Side-chain swaps in a nanobody against a plasmid stabilization system protein

The nanobody covers a mostly helical face of a plasmid stabilization system protein from Cyanophyceae, along with the edge of a neighboring strand. Its CDR2 and CDR3 loops lie across a mix of hydrophobic and charged side chains. All structures and binding effects here are model predictions, and experiments might show otherwise.

Target: MTYKVLITPEAELDLEDAYNWYEQQIMGLGSEFIRVVDASFSAIQRNLFACPNIHQQVRKKLIRKFPYGLLYIIDDVRRYRVFGL

Starting nanobody: QVQLQESGGGLVQAGGSLRLSCATSTHLSNLKAVAWFRQAPGKEREFVAVLRISIGFTDYANSVKNRFTISRDNAKNTVYLQMNSLKPEDTAVYYCAAASRMLGYSDTENYGNWGQGTQVTVSS

Co-folded model of the target and the binder:
Amino acid sequence: MTYKVLITPEAELDLEDAYNWYEQQIMGLGSEFIRVVDASFSAIQRNLFACPNIHQQVRKKLIRKFPYGLLYIIDDVRRYRVFGL
Amino acid sequence: QVQLQESGGGLVQAGGSLRLSCATSTHLSNLKAVAWFRQAPGKEREFVAVLRISIGFTDYANSVKNRFTISRDNAKNTVYLQMNSLKPEDTAVYYCAAASRMLGYSDTENYGNWGQGTQVTVSS
Repeated sequence: MTYKVLITPEAELDLEDAYNWYEQQIMGLGSEFIRVVDASFSAIQRNLFACPNIHQQVRKKLIRKFPYGLLYIIDDVRRYRVFGL
Repeated sequence: QVQLQESGGGLVQAGGSLRLSCATSTHLSNLKAVAWFRQAPGKEREFVAVLRISIGFTDYANSVKNRFTISRDNAKNTVYLQMNSLKPEDTAVYYCAAASRMLGYSDTENYGNWGQGTQVTVSS
């Protein structure tokens, strides 16, 4: 895959918020969350079109083990945008 | 433009320890993440460890897990890599880098600022 990625500030804040919440529940759980999300992000990079559209151009990659999904759009300019959890 | 300077490399016997330093030109709170990568001769630069500054998240390459520890000293604007139980396969130039985002932290393309590197040589 040669598409370039843009990650929105809102998605970054969502990740930090979830990390902090999970770490408050069990020490180390927030770290596991970030590692699993990063693995899902890597899977998106390997196959941008594997996840179906859930609404218009928005696609969702489900996060293993956790009740979250990565929301992204594939741009016409060989770029994709990660914009939410 | 943040400047990064590695130090602490050298020659060490297998089984030994070494601590690398990454001094930054700015307060660490101005950075999102600092990571260590390494490059052995003839190989691509590979991920070693990452520290997310704002949330304290760390992660490690499997090959160094439980042997290496990333840490920081905010007063000195410095990030460290403590390397224990060193092996000949740890021989490489070690680079520190600063990232602007959380995801993709093991990919060199996600890092915009790099140090010059410090050589670590582990003899058998």

Numbering runs sequentially along each chain rather than by an antibody scheme. Every swap is in the binder, and each mutant is built on and compared with the incumbent, the best design so far.

1. Q: Say whether D59N, in CDR2, raises predicted binding.

A: It doesn't; it lowers it sharply. D59 rests against target R35, whereas the mutant has no reliable docking position. Asparagine keeps the shape but drops the negative charge, which probably matters beside an arginine.

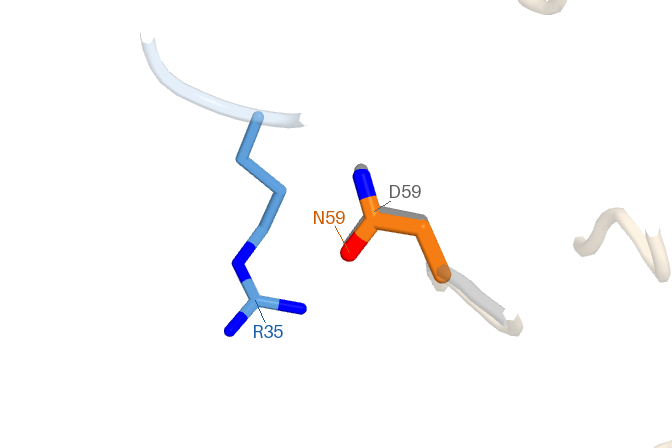
D59N near target R35, with the mutant overlaid on the earlier design's pose, the old side chain gray, the new one orange and the target residue blue. In every panel, a dashed line is a polar contact in that particular model; a bond that most other predictions lack is treated as absent in the text.

2. Q: With F57L in CDR2 and R101I and Y105W in CDR3, does the mutant still hold onto the target as well?

A: No, it is predicted to hold less well. L57 keeps target S31 and I34 but loses Y19 and R35. I101 still touches target I7 but gives up the hydrogen bond to the V5 backbone. W105 adds target I34 to its D38 contact, and binder D59 gains a salt bridge to target R35, but these gains apparently fall short.

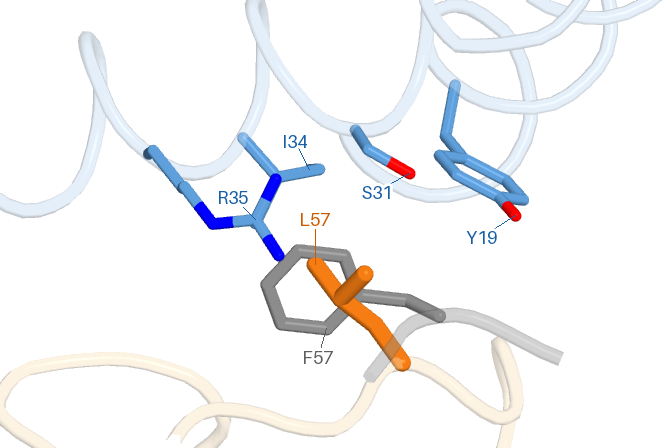
F57L with target Y19, S31, I34 and R35.

3. Q: Do S54D, R101Q and G104D leave predicted affinity intact?

A: No, it drops steeply, and no convincing pose emerges. In the incumbent, S54 hydrogen-bonds to target E16, R101 to the target V5 backbone, and the G104 backbone to target D38. Placing new acids beside acids may cause repulsion, though no swap is isolated.

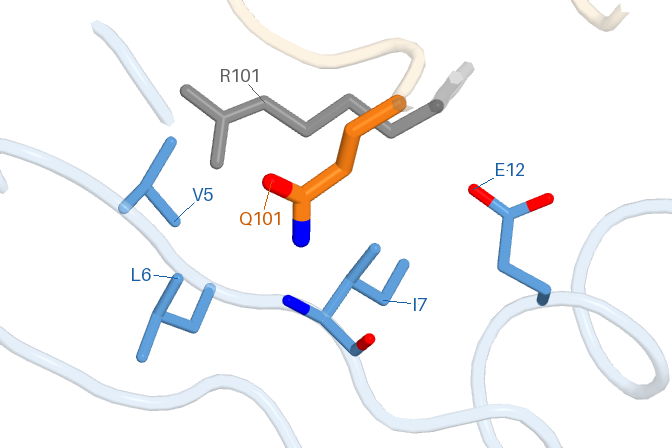
R101Q with target V5, L6, I7 and E12.

4. Q: How does L103A, in CDR3, change affinity?

A: It probably leaves the predicted affinity about unchanged. Leucine lies against target I7, L15, V37, D38 and F41, while alanine touches V5, I7 and F41. Binder G104 loses its hydrogen bond to target D38, but Y105 and S106 form new ones, so loop adjustment may offset the lost bulk.

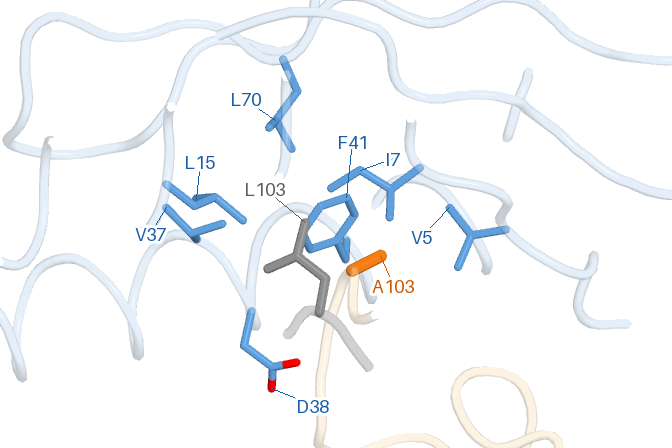
L103A with target V5, I7, L15, V37, D38 and F41.

5. Q: Would a mutant with L28I, S100K and R101L outcompete the incumbent?

A: Yes, the model suggests it would, and it becomes the incumbent. Positions 28 and 100 make no lasting target contact before or after. L101 trades arginine's backbone hydrogen bond for packing against target V5 and I7, and binder I55 gains target I34. Leucine plausibly suits that hydrophobic strand, but the swaps share the credit.

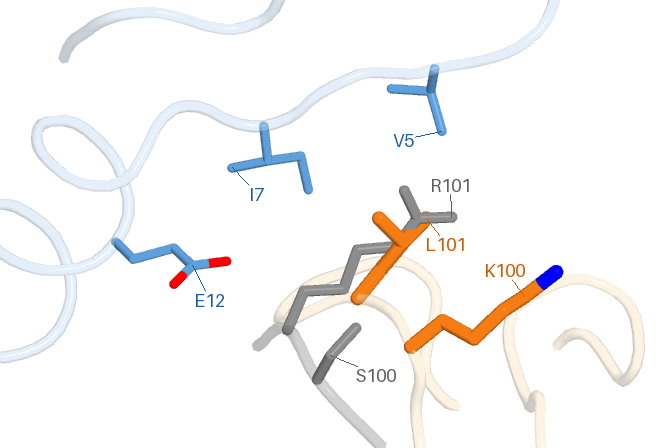
R101L and S100K with target V5, I7 and E12.

6. Q: Say whether I55Y, L103V and Y105N raise predicted binding.

A: They don't; it falls greatly, with no dependable pose. The incumbent's I55 sits against target E16, Y19 and I34, L103 against the hydrophobic patch around target F41, and Y105 against target D38. Reshaping them together may spoil the fit of both loops.

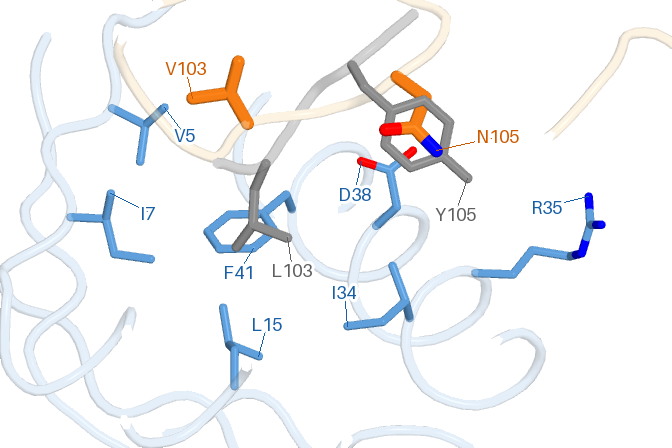
L103V and Y105N with target I7, L15, D38 and F41.

7. Q: Does the D59Q mutant hold onto the target as well as the incumbent?

A: No, its modelled hold is weaker. Glutamine still lies against target R35, so the contacts alone don't explain the loss. As with asparagine, the missing negative charge is the likely cause.

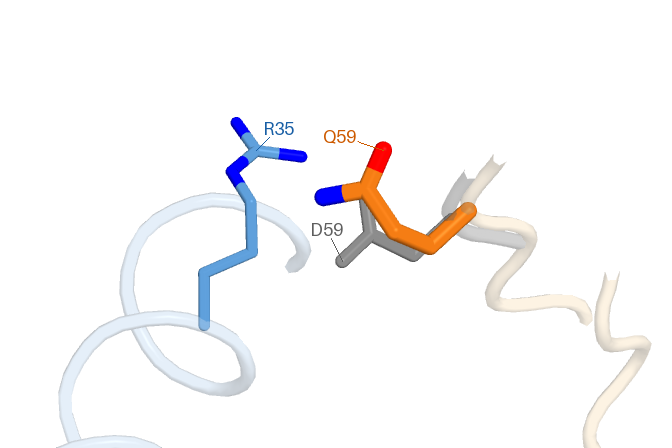
D59Q with target R35.

8. Q: Does L103Y leave predicted affinity intact?

A: No, it drops a long way. Tyrosine keeps target F41 but loses I7, L15 and V37, and binder L101 comes off target V5 and I7. Since alanine is tolerated, the ring is probably too bulky and displaces the loop.

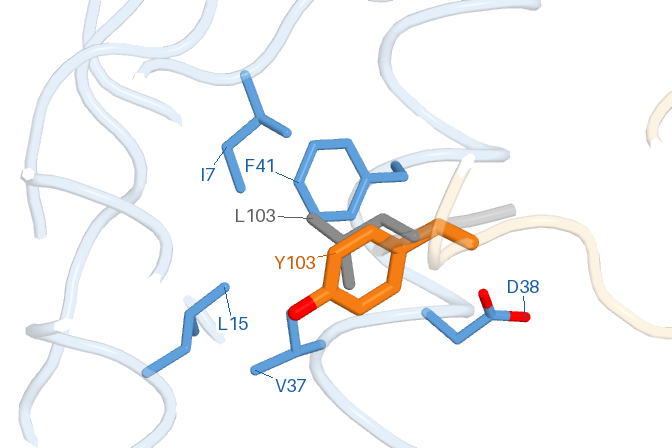
L103Y with target I7, L15, V37, D38 and F41.

9. Q: How do L31F, L101R and S106G change affinity?

A: They lower it in the prediction. Binder position 31 stays off the target, and G106 only grazes target D38. R101 exchanges packing on target V5 and I7 for a hydrogen bond to the I7 backbone and a salt bridge to E12. This fits a preference for hydrophobic contact there, without proving it.

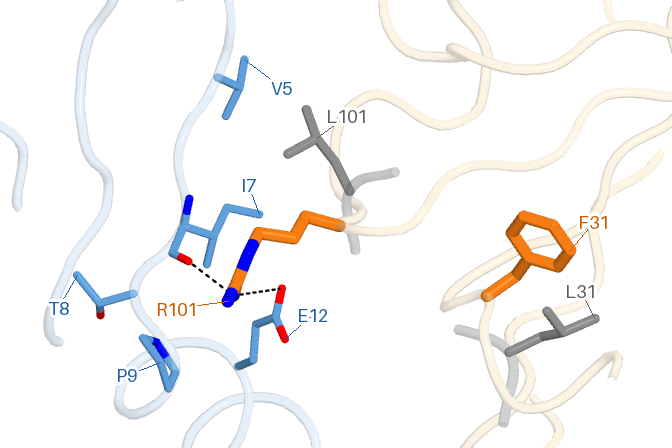
L101R and L31F with target V5, I7 and E12.

10. Q: Would the F57I mutant outcompete the incumbent?

A: No, it is predicted to lose badly. F57 lies across target S31, I34 and R35, while the mutant finds no trustworthy pose. Isoleucine is also hydrophobic, so the ring's flat shape and reach seem to matter.

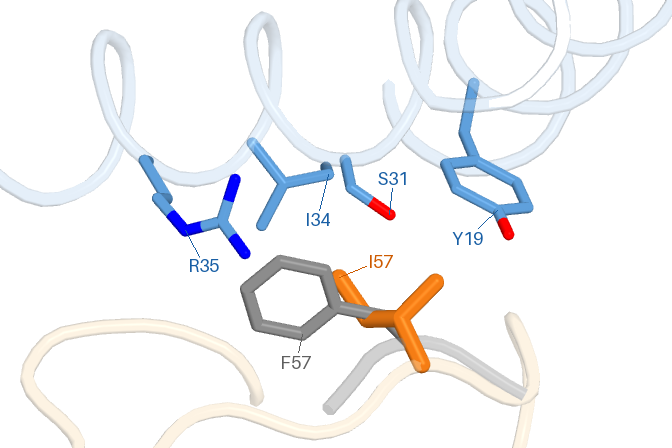
F57I with target Y19, S31, I34 and R35.

11. Q: Say whether G56I, F57N and L103K raise predicted binding.

A: They don't; it plunges, and the docking is uncertain. The swaps add bulk where G56 brushes target Y19, remove the ring that covers target I34, and put a charge where L103 meets hydrophobic residues. Any of these could contribute.

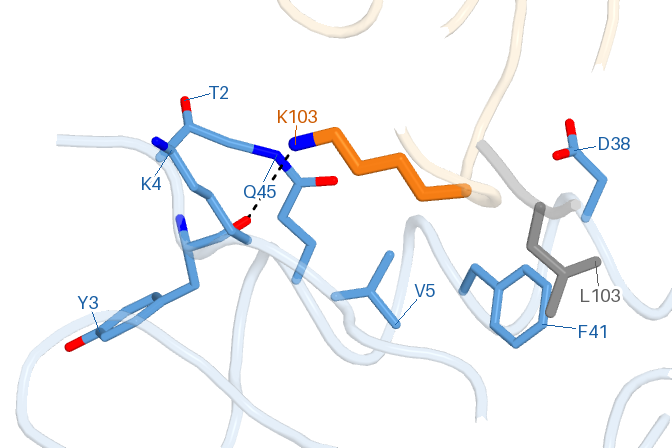
L103K with target V5, D38, F41 and Q45.

12. Q: Does the R52L mutant, altered in CDR2, hold onto the target as well as before?

A: Yes, and even better by prediction, so it becomes the incumbent. Both side chains only skim target I34, so the contacts don't explain the gain. Removing a positive charge near a hydrophobic surface may help.

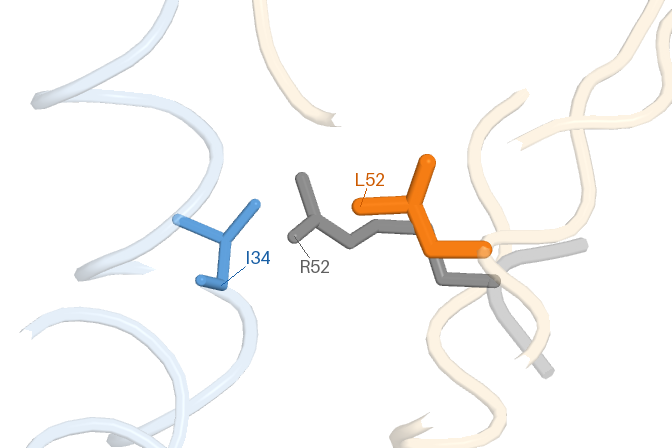
R52L with target I34.

13. Q: Does D107N, in CDR3, leave predicted affinity intact?

A: Yes, essentially, and the incumbent stays. Both residues make only glancing contact with target Q45, so this charge seems dispensable.

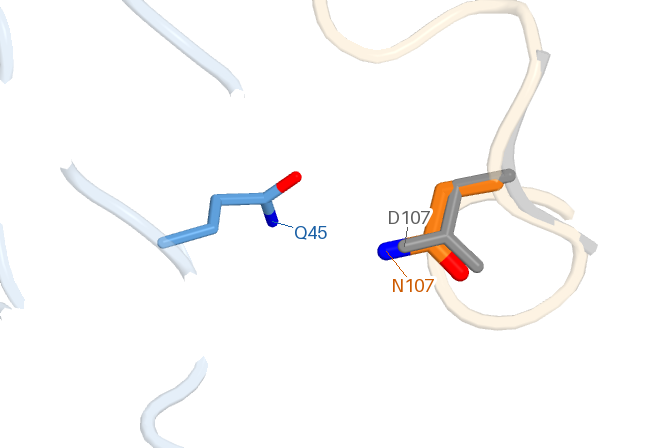
D107N with target Q45.

14. Q: How do L52M, L103Y and Y105K change affinity?

A: Predicted affinity falls heavily, and no credible pose remains. L52 only grazes target I34, but L103 occupies the hydrophobic patch, and Y105 leans on target D38 and hydrogen-bonds to it through its backbone. L103Y is damaging alone and may be enough to explain this.

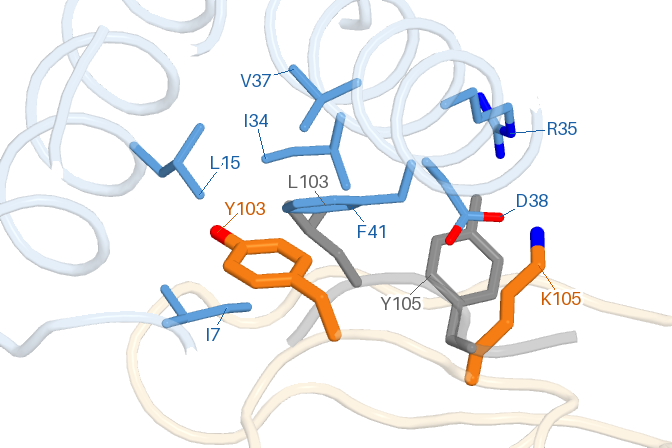
L103Y and Y105K with target I7, L15, V37, D38 and F41.

15. Q: Would the G112D mutant outcompete the incumbent?

A: Plausibly not; the model has them evenly matched. Neither residue at this CDR3 position keeps contact with the target, and the swap is not retained.

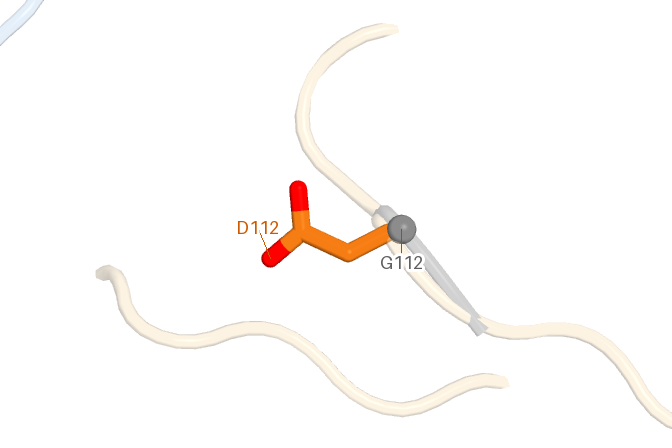
G112D, with no target residue close enough to draw.

16. Q: Say whether L31I, in CDR1, raises predicted binding.

A: It doesn't; binding is about flat, and the incumbent stays. The side chains are chemically similar, and neither settles against the target.

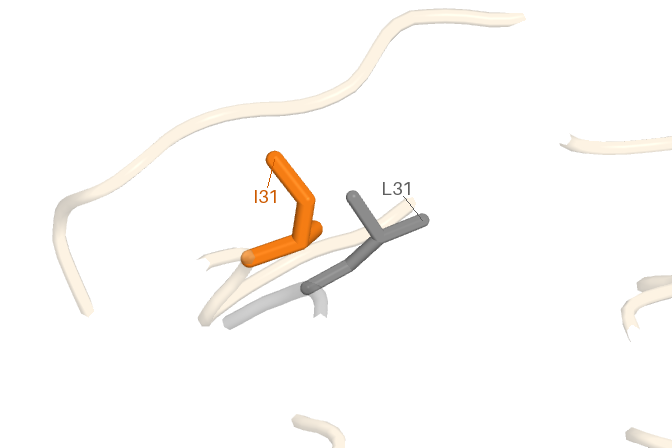
L31I, with no target residue near enough to show.

17. Q: With K32P, T58V and G104T, does the mutant hold onto the target as well?

A: No, its predicted hold is far weaker. Proline removes the K32 salt bridge to target E12, while position 58 brushes target R35 either way. T104 loses glycine's backbone hydrogen bond to target D38, and binder M102 and L103 shed some packing. Either the lost charge or a crowded CDR3 could be responsible.

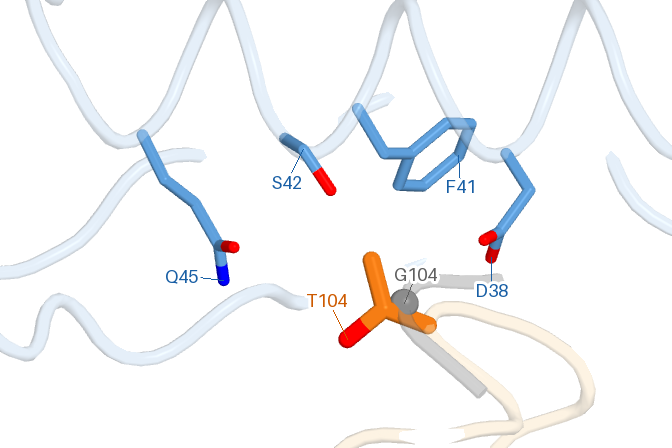
G104T with target D38, F41, S42 and Q45.

18. Q: Does L101I leave predicted affinity intact?

A: Yes, roughly, and leucine stays. Isoleucine loses target V5 but keeps I7, suggesting that either hydrophobic shape serves.

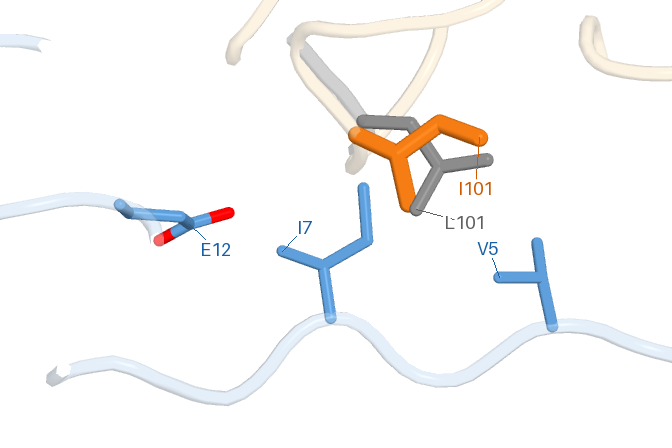
L101I with target V5, I7 and E12.

19. Q: How do F57H, D59T and Y105P change affinity?

A: They lower the prediction drastically, leaving no well-defined pose. The mutant alters the ring spanning target Y19 to R35, removes the acid paired with R35, and loses the backbone NH at 105, a likely donor to target D38. Their separate effects are unresolved.

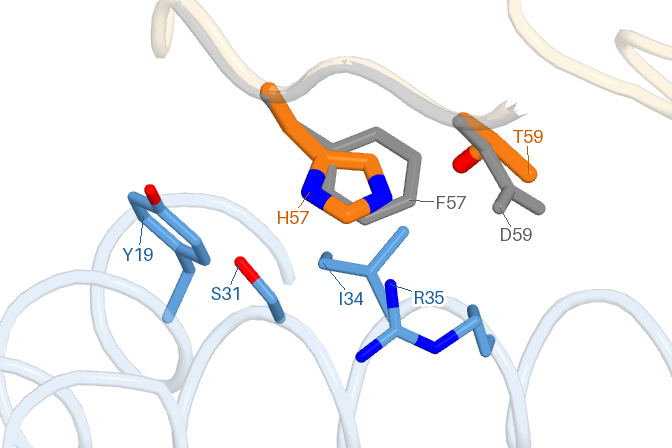
F57H and D59T, with the mutant overlaid on the earlier design's pose, beside target Y19, S31, I34 and R35.

The best design carries L28I, R52L, S100K and R101L. It is predicted to bind far better than the start, with moderate confidence in the modelled interface.

Final nanobody: QVQLQESGGGLVQAGGSLRLSCATSTHISNLKAVAWFRQAPGKEREFVAVLLISIGFTDYANSVKNRFTISRDNAKNTVYLQMNSLKPEDTAVYYCAAAKLMLGYSDTENYGNWGQGTQVTVSS

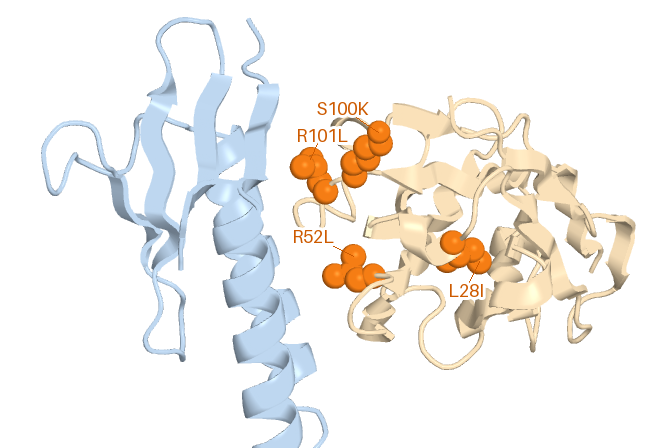
The whole final complex, with the target pale blue, the binder pale orange and the side chains that differ from the start as orange spheres.

In CDR2, the predictions favor phenylalanine at 57 over target Y19, S31, I34 and R35, an acid at 59 facing target R35, and leucine over arginine at 52. In CDR3, they favor leucine or isoleucine at 101 against the target strand, and leucine or alanine at 103 beside target I7 and F41.

The modelled interface also uses binder K32 against target E12, S54 against E16, I55 against Y19 and I34, M102 against L15, N110 against Q45, and the backbones of G104 and Y105 against D38. None of these is swapped alone, so their requirements are less certain. Binder positions 31, 107 and 112 tolerate the single swaps tried. Above all, the predictions favor avoiding a neutral amide at 59, isoleucine in place of the ring at 57, and a bulky tyrosine at 103.